A glutamate set among leucine, isoleucine and valine side chains stood out in the largely helical site on this target, a bAvd-like domain-containing protein. The binder was a nanobody (VHH), numbered here sequentially along its chain and not by an antibody scheme. Every structure and outcome reflects a computed picture of the interface, with nothing measured at the bench.

Target sequence: MTMSPEGAPRQRGLVLLNKAEKLIIDLAPTIDKVPKHQRYRYAARLEDALWDLVARIIEAVASGQKSKIYRIEEQLRFIHSLLRHGAERKLVRPARVGEAAQQLREIGAMIGAWRKRLQ

Starting nanobody: DVQLVESGGGLVQAGGSLRLSCAASGFTFSVYSMYWGRQAPGKGREWVSGILGERGMKAYAKSVKGRFTISRDNAKNTLYLQMNNLKPEDTALYYCARATDGPDLELYWGQGTQVTVSS

Co-folded model of the target and the binder:
């Protein structure tokens, strides 16, 4: 009876945000295992970069501006570089870098599709 | 229906403190990541802080790190933002937001609560 126009608001998901959150969750064990002498120099930097990705996604969604989407793409490349650096220093296993890179590619594909829709 | 209602804003002198609340209803609060955003006059909305539902991980924008603390009380379905050492540049309309779990690019936002920091 009360399913008229006011009772069924449009529900929408933000799959990009969910994928970025999953990346953070999946990398948390790796971040937690970084030796104490590397935590402020590397682990904190990786964690900050991951949360900066979330922030950039939220800001792009809120604004709808294409310039904000480019900032997400920049952050994806930066995170990948940090992960490769971590592997070189034996702070992140190479297999973990590969898994995270696949997640970053998935996010990047969605970002690219979104950017094209804004033409 | 998802509802997010912010409160606790007001006028405060620089150096002061405020605690914002976001009352949530219409969903299982404890399992969702929650965010604070803000929008200053004439500017775009920016991310301020986030807290993940799964592990309770917290993060902050660089401009507020060390001064703001996000928390949640799952028993009361309430999200908080403790804001200390407030500065004039923190003046903004503050919103809480919930990530959605569908495929579309959307966030649920509250109506906002005004914070004004005088020098």
């Amino acid at each position: 009876m009360t399913m008229s126009p006011e009772g069924a608001p449009r529900q929408r998901g933000l799959v990009l945000l969910n994928k970025a959150e999953k990346l953070i969750i999946d990398l948390a064990p790796t971040i937690d295992k970084v030796p104490k002498h590397q935590r402020y120099r590397y682990a904190a930097r990786l964690e900050d970069a991951l949360w900066d990705l979330v922030a950039r996604i939220i800001e792009a969604v809120a604004s709808g501006q294409k310039s904000k989407i480019y900032r997400i793409e920049e952050q994806l490349r930066f995170i990948h570089s940090l992960l490769r650096h971590g592997a070189e220093r034996k702070l992140v296993r190479p297999a973990r870098v590969g898994e995270a890179a696949q997640q970053l590619r998935e996010i990047g594909a969605m970002i690219g599709a979104w950017r094209k829709r804004l033409q | 229906d998802v509802q997010l209602v912010e409160s606790g804003g007001g006028l405060v002198q620089a150096g002061g403190s405020l605690r914002l609340s976001c009352a949530a209803s219409g969903f299982t609060f404890s399992v969702y990541s929650m965010y604070w955003g803000r929008q200053a006059p004439g500017k775009g909305r920016e991310w301020v802080s986030g807290i993940l539902g799964e592990r309770g991980m917290k993060a902050y924008a660089k401009s507020v790190k060390g001064r703001f603390t996000i928390s949640r009380d799952n028993a009361k379905n309430t999200l908080y933002l403790q804001m200390n050492n407030l500065k004039p540049e923190d003046t903004a309309l503050y919103y809480c937001a919930r990530a959605t779990d569908g495929p579309d690019l959307e966030l649920y936002w509250g109506q906002g609560t005004q914070v004004t920091v005088s020098s």

In the starting model, binder Ser33 and Tyr35 hydrogen-bonded to that glutamate, target Glu21. The binder's framework Trp47 lay across target Trp51, Ala55 and Ile58, and its Lys65 formed a salt bridge with target Asp48. Each variant made one swap in the parent sequence, meaning the best design up to that point, and was compared with it.

A99P changed a CDR3 alanine that rested against target Leu17. The swap was predicted to be tolerated, with no advantage, and the parent sequence stayed as it was. Proline kept the contact with Leu17, although binder Tyr35 lost its own. The position apparently had room for a small ring but gained nothing from it.

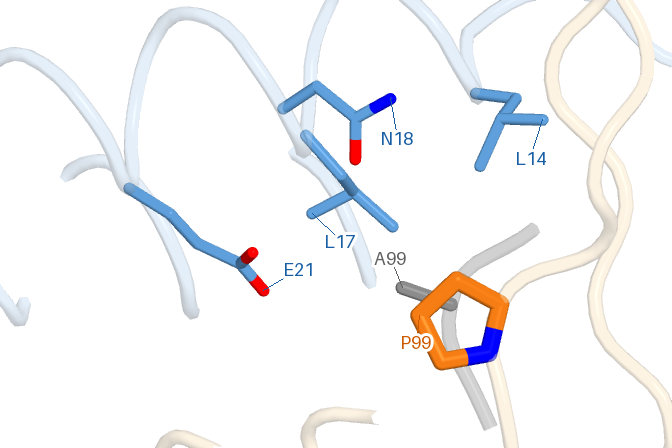
A99P is shown with target Leu14, Leu17, Asn18 and Glu21, with the old side chain gray, the new one orange and the target's residues blue. These views use one predicted model apiece and draw its polar contacts as dashes; the text counts only contacts that most of the models share.

D104K reversed the charge of a CDR3 aspartate that only grazed target Val15. This was predicted to improve binding, and the variant became the parent sequence. Lys104 made no lasting contact with the target, so direct contacts did not explain the gain. A change in the loop's charge balance or preferred shape may have contributed.

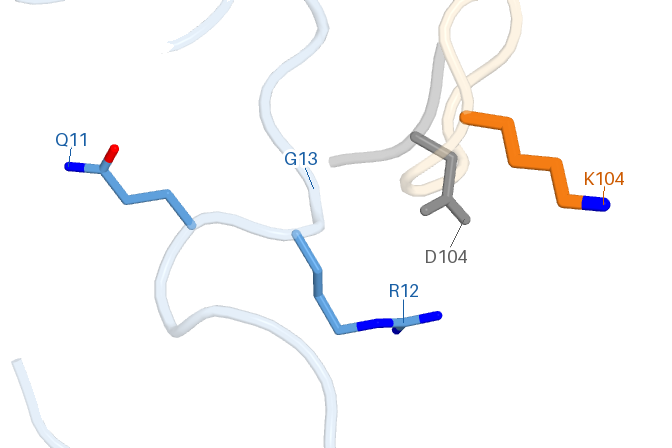
D104K is shown with target Gln11, Arg12 and Gly13.

Y35L replaced the CDR1 tyrosine that hydrogen-bonded to target Glu21 and leaned on target Val54 and Ile58. The swap was predicted to be severely damaging and was dropped. The nanobody could no longer be placed on the target with confidence. Leucine is hydrophobic but shorter and has no hydroxyl, so it probably could not serve both the nonpolar patch and the carboxylate.

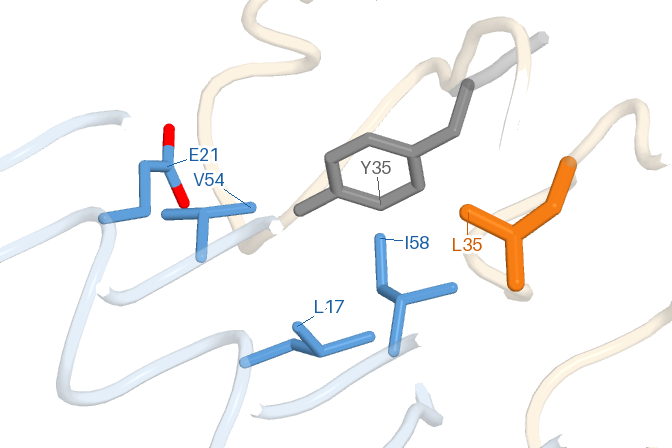
Y35L appears with target Leu17, Glu21, Val54 and Ile58.

In CDR2, L52D put an acid in place of a leucine nestled against target Glu21, Ile25 and Trp51. It was predicted to impair binding and was not kept. The binder shifted, leaving Asp52 only glancing contacts with target Gln11, Glu21 and Ile25. Binder Val31 and Tyr32 picked up target Arg12, while binder Tyr35 and Trp109 lost target Val54 and Ile58, respectively. The likely costs were lost hydrophobic packing and a negative charge near Glu21.

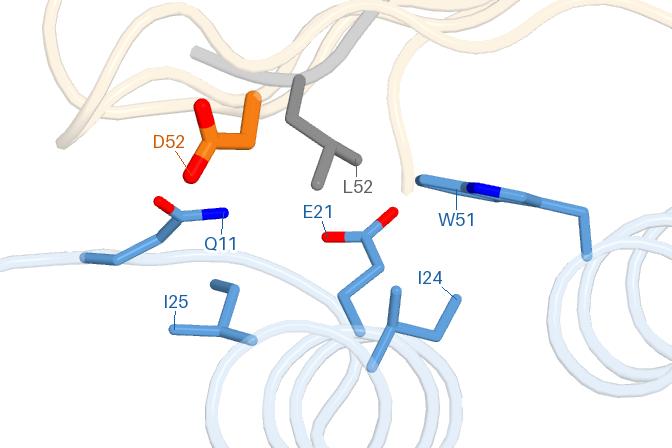
L52D is drawn with target Gln11, Glu21, Ile24, Ile25 and Trp51.

L105F enlarged a CDR3 leucine that sat against target Trp114. Predicted to be harmless but no better, it left the parent sequence unchanged. In a shifted pose, Phe105 touched target Leu16 as well as Trp114. Binder Val31 and Tyr32 reached target Arg12, and Tyr32 also met target Gly13, but binder Tyr35 left target Val54. The gains and losses may have offset one another.

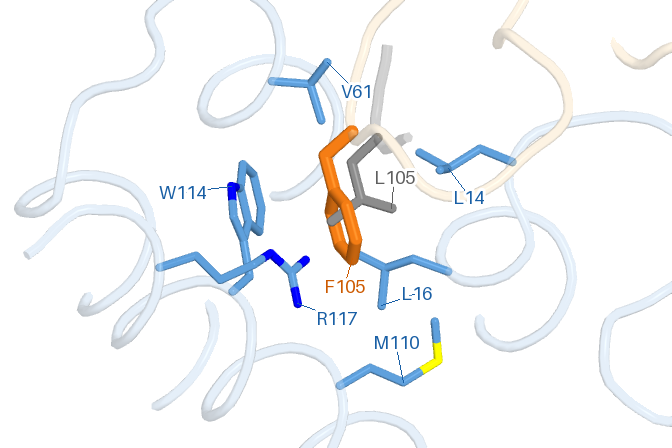
L105F is shown with target Leu14, Leu16, Val61, Met110, Trp114 and Arg117.

L52F placed an aromatic ring where the binder's leucine met target Glu21, Ile25 and Trp51. The variant was predicted to impair binding severely and was set aside. No reliable pose emerged, so there were no new contacts to interpret. Together with L52D, the result suggested that this spot needed a hydrophobic side chain of about leucine's size and shape.

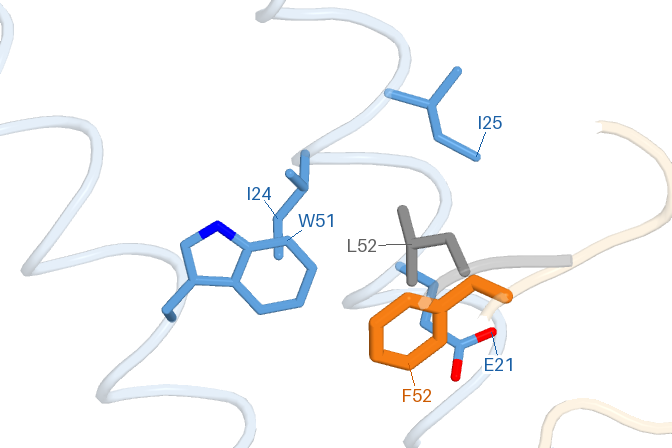
L52F appears with target Glu21, Ile24, Ile25 and Trp51.

M57F exchanged a CDR2 methionine that lay on target Ile24 and Ala28. The swap was predicted to be harmful, and methionine stayed. Phe57 kept Ala28 but traded Ile24 for target Ile25 as the binder moved. A rigid ring may have followed this helix surface less easily than a flexible chain did.

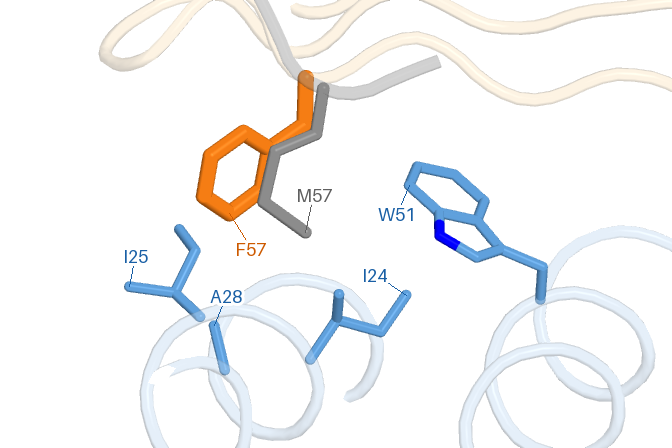
M57F is drawn with target Ile24, Ile25, Ala28 and Trp51.

Y35R put a positive charge in place of the binder tyrosine that bonded to target Glu21 and touched target Val54 and Ile58. It was predicted to be damaging and was not carried forward. The nanobody adopted a different pose, in which Arg35 hydrogen-bonded to the backbone of target Val61 and Ala62 and lay against Ala62 and Ser63. No salt bridge to Glu21 appeared. Like leucine, arginine seemed to supply only part of what tyrosine offered, in this case a hydrogen-bond donor without the nonpolar ring.

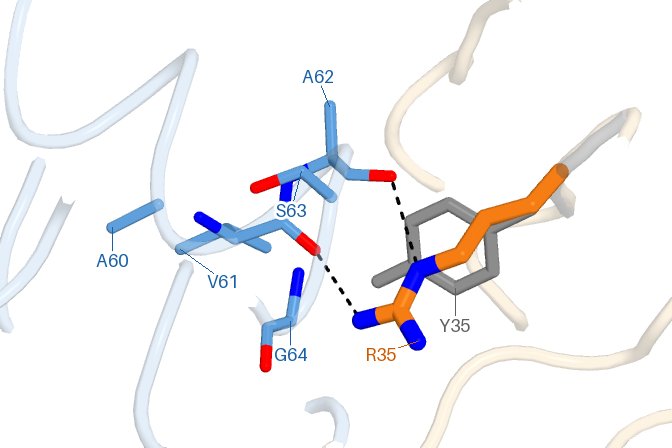
Y35R is shown with target Ala60, Val61, Ala62, Ser63 and Gly64, with the old binder laid onto the new pose.

S33P altered the CDR1 serine that gave target Glu21 its other hydrogen bond. This swap was predicted to be very harmful, so serine was retained. Pro33 still touched Glu21, but the bond was gone and the pose shifted. Proline has neither a hydroxyl nor a backbone NH to donate, which probably left the carboxylate less well satisfied. Its ring may also have distorted CDR1.

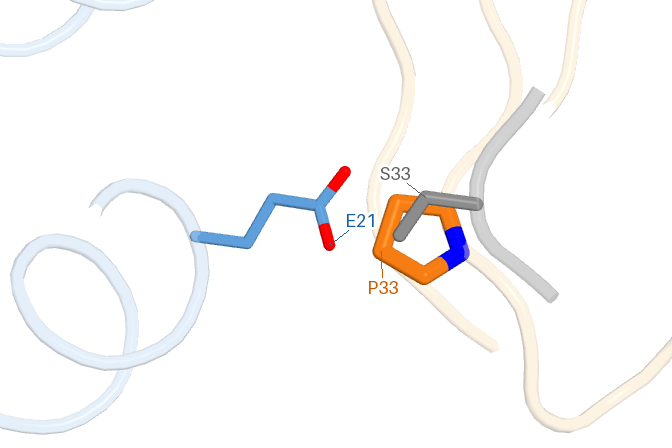
S33P appears with target Glu21.

L105P introduced proline at the CDR3 leucine that contacted target Trp114. It was predicted to be advantageous and joined Lys104 in the parent sequence. Pro105 stayed on Trp114. Binder Val31 and Tyr32 gained target Arg12, and Tyr32 also gained target Gly13, while binder Tyr35, Trp47 and Trp109 lost target Val54, Trp51 and Ile58, respectively. The same CDR1 contacts had appeared with L105F without a net benefit, so they were unlikely to be the whole explanation. Proline may have held CDR3 in a suitable shape while still presenting a nonpolar face to the indole.

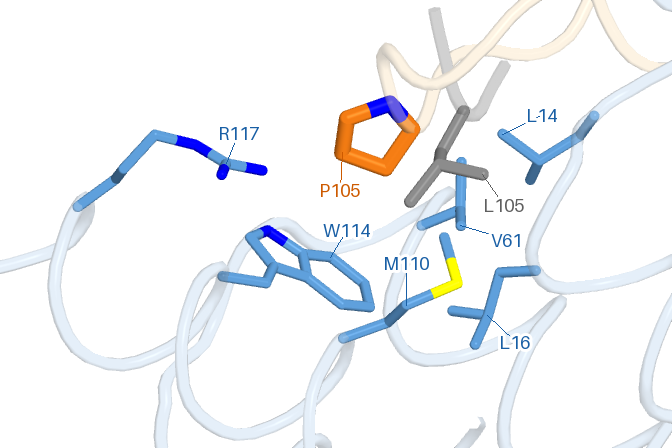
L105P is drawn with target Leu14, Leu16, Val61, Met110, Trp114 and Arg117.

E106Q removed the charge from a CDR3 glutamate that just brushed target Val61. The predicted effect was neutral, and the parent sequence stood. Gln106 made the same faint contact, suggesting that the charge mattered little here.

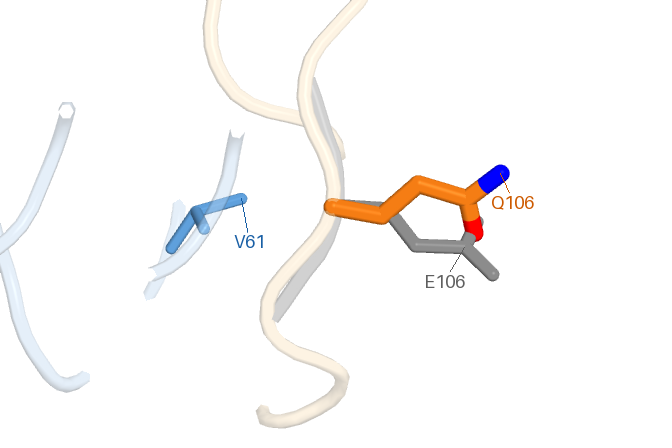
E106Q is shown with target Val61.

E106M put a hydrophobic side chain on the same binder position, at the fringe of target Val61. Methionine was predicted to be tolerated, without benefit, and was not adopted. It too only skimmed the valine. With acidic, amide and nonpolar residues faring alike, the position probably lay outside the working part of the interface.

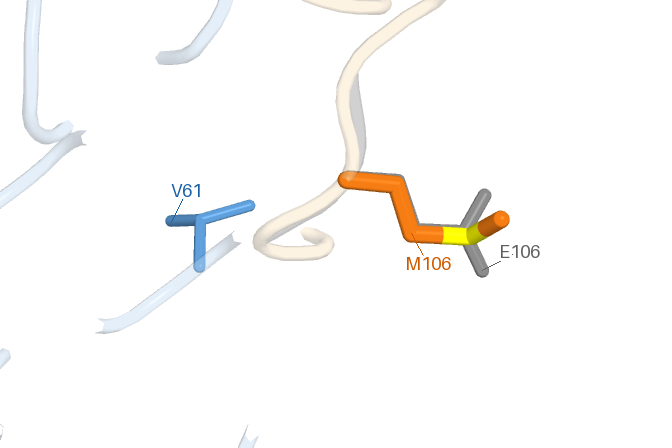
E106M appears with target Val61.

T100V replaced a hydroxyl with a methyl group on a CDR3 residue whose backbone hydrogen-bonded to that of target Leu14. The swap was predicted to be helpful and entered the parent sequence. Val100 lost that bond and only lightly touched target Gly13 and Leu14. Elsewhere, binder Arg45, Lys62 and Ala99 gained contacts with target Ala62, Asp48 and Gly13, respectively, and binder Tyr32 lost Gly13. Valine's own contacts did not account for the result, which may have come from a subtle reseating of the loop and framework.

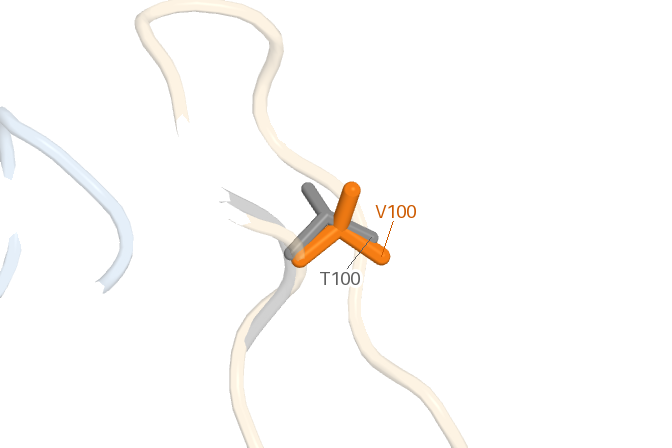
T100V is shown with no target residue close enough to be drawn.

D101G removed the side chain of a CDR3 aspartate that lay against target Arg12 and hydrogen-bonded to the backbone of target Gly13. It was predicted to impair binding greatly and was discarded. Gly101 made only a marginal contact with target Val15. Binder Val31 and Tyr32 came away from Arg12, and binder Trp47 lost its packing against target Glu59, although binder Tyr35 regained target Val54. The aspartate probably held the target loop where CDR1 could reach it, and glycine may also have loosened CDR3.

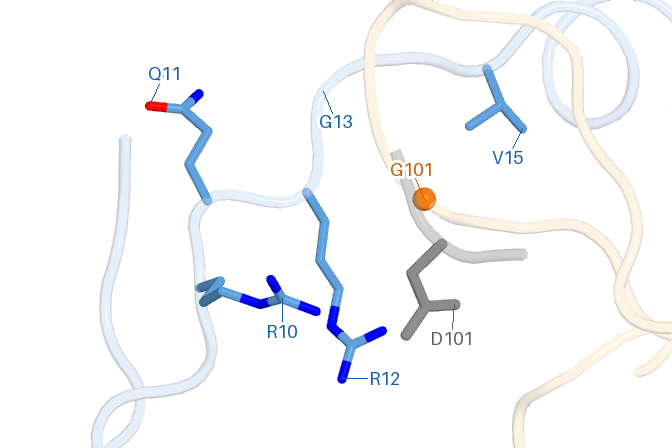
D101G is drawn with target Arg10, Gln11, Arg12, Gly13 and Val15.

Y32E substituted an acid for the CDR1 tyrosine resting on target Arg12. This change was predicted to be highly damaging, and the parent sequence kept its tyrosine. Despite the opposite charges, Glu32 found no stable partner on the target. The pose shifted, and binder Val31, Trp47 and Lys62 lost their packing against target Arg12, Glu59 and Asp48, respectively. A broad aromatic surface likely suited this arginine better than a flexible, well-hydrated carboxylate.

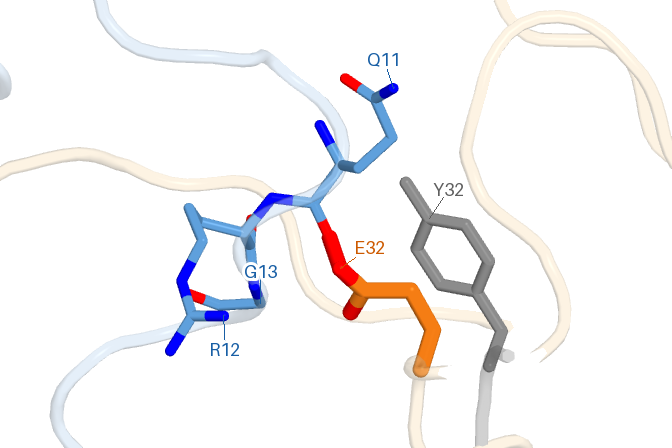
Y32E appears with target Gln11, Arg12 and Gly13.

P105M put a long, flexible side chain in place of the binder proline on target Trp114. The variant was predicted to be harmful and was not taken forward. Met105 reached target Leu14 and Leu16 as well as Trp114. However, binder Gly102 lost its backbone hydrogen bond to target Val15, and binder Arg45 and Lys62 left target Ala62 and Asp48. Across leucine, phenylalanine, methionine and proline, backbone restraint seemed to matter more here than additional hydrophobic contact.

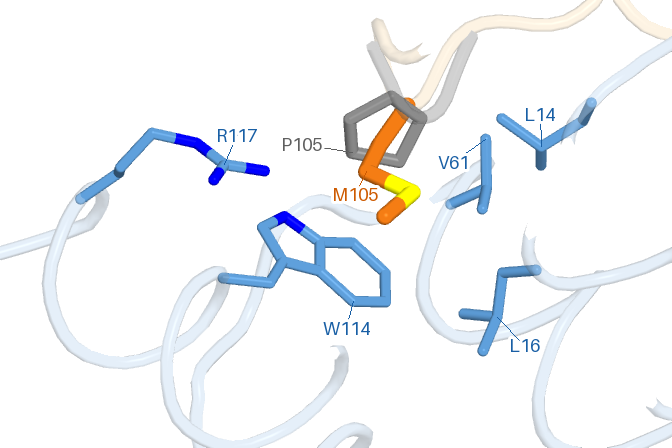
P105M is shown with target Leu14, Leu16, Val61, Trp114 and Arg117.

The best design overall carried T100V, D104K and L105P. Together these swaps were predicted to improve binding greatly over the start, and the interface was modelled with confidence.

Final nanobody: DVQLVESGGGLVQAGGSLRLSCAASGFTFSVYSMYWGRQAPGKGREWVSGILGERGMKAYAKSVKGRFTISRDNAKNTLYLQMNNLKPEDTALYYCARAVDGPKPELYWGQGTQVTVSS

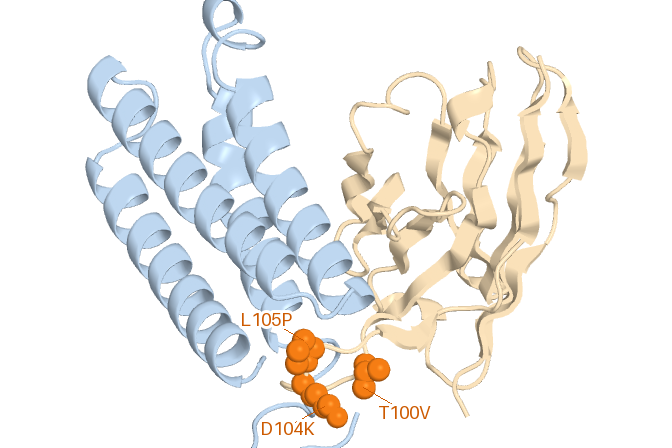
The whole final complex is shown with the target pale blue, the binder pale orange and the side chains that differ from the start as orange spheres.

On the target's helices, the predictions favored hydroxyl donors for Glu21 with well-fitted hydrophobic groups around them. That meant binder Ser33 and Tyr35, whose ring covered target Leu17 and Ile58 in the final model, and a medium-sized aliphatic Leu52 against target Ile25 and Trp51. Methionine was preferred to phenylalanine at binder position 57. Binder Trp47, Leu107 and Trp109 added nonpolar packing and Lys65 paired with target Asp48, but these positions were never varied.

Along the target loop from Arg12 to Val15, the predictions favored an aromatic binder Tyr32 against the arginine and a hydrogen-bonding Asp101, beside the backbone bonds made by binder Gly102. Proline was the best residue tried at binder position 105, facing target Trp114. Binder Val100 and Lys104 seemed to help indirectly, while positions 99 and 106 accepted the swaps tried. The predictions disfavored removing either donor to target Glu21, placing an acid at binder position 32 or 52, fitting phenylalanine into the two CDR2 sites, and trading binder Asp101 or Pro105 for a more flexible residue.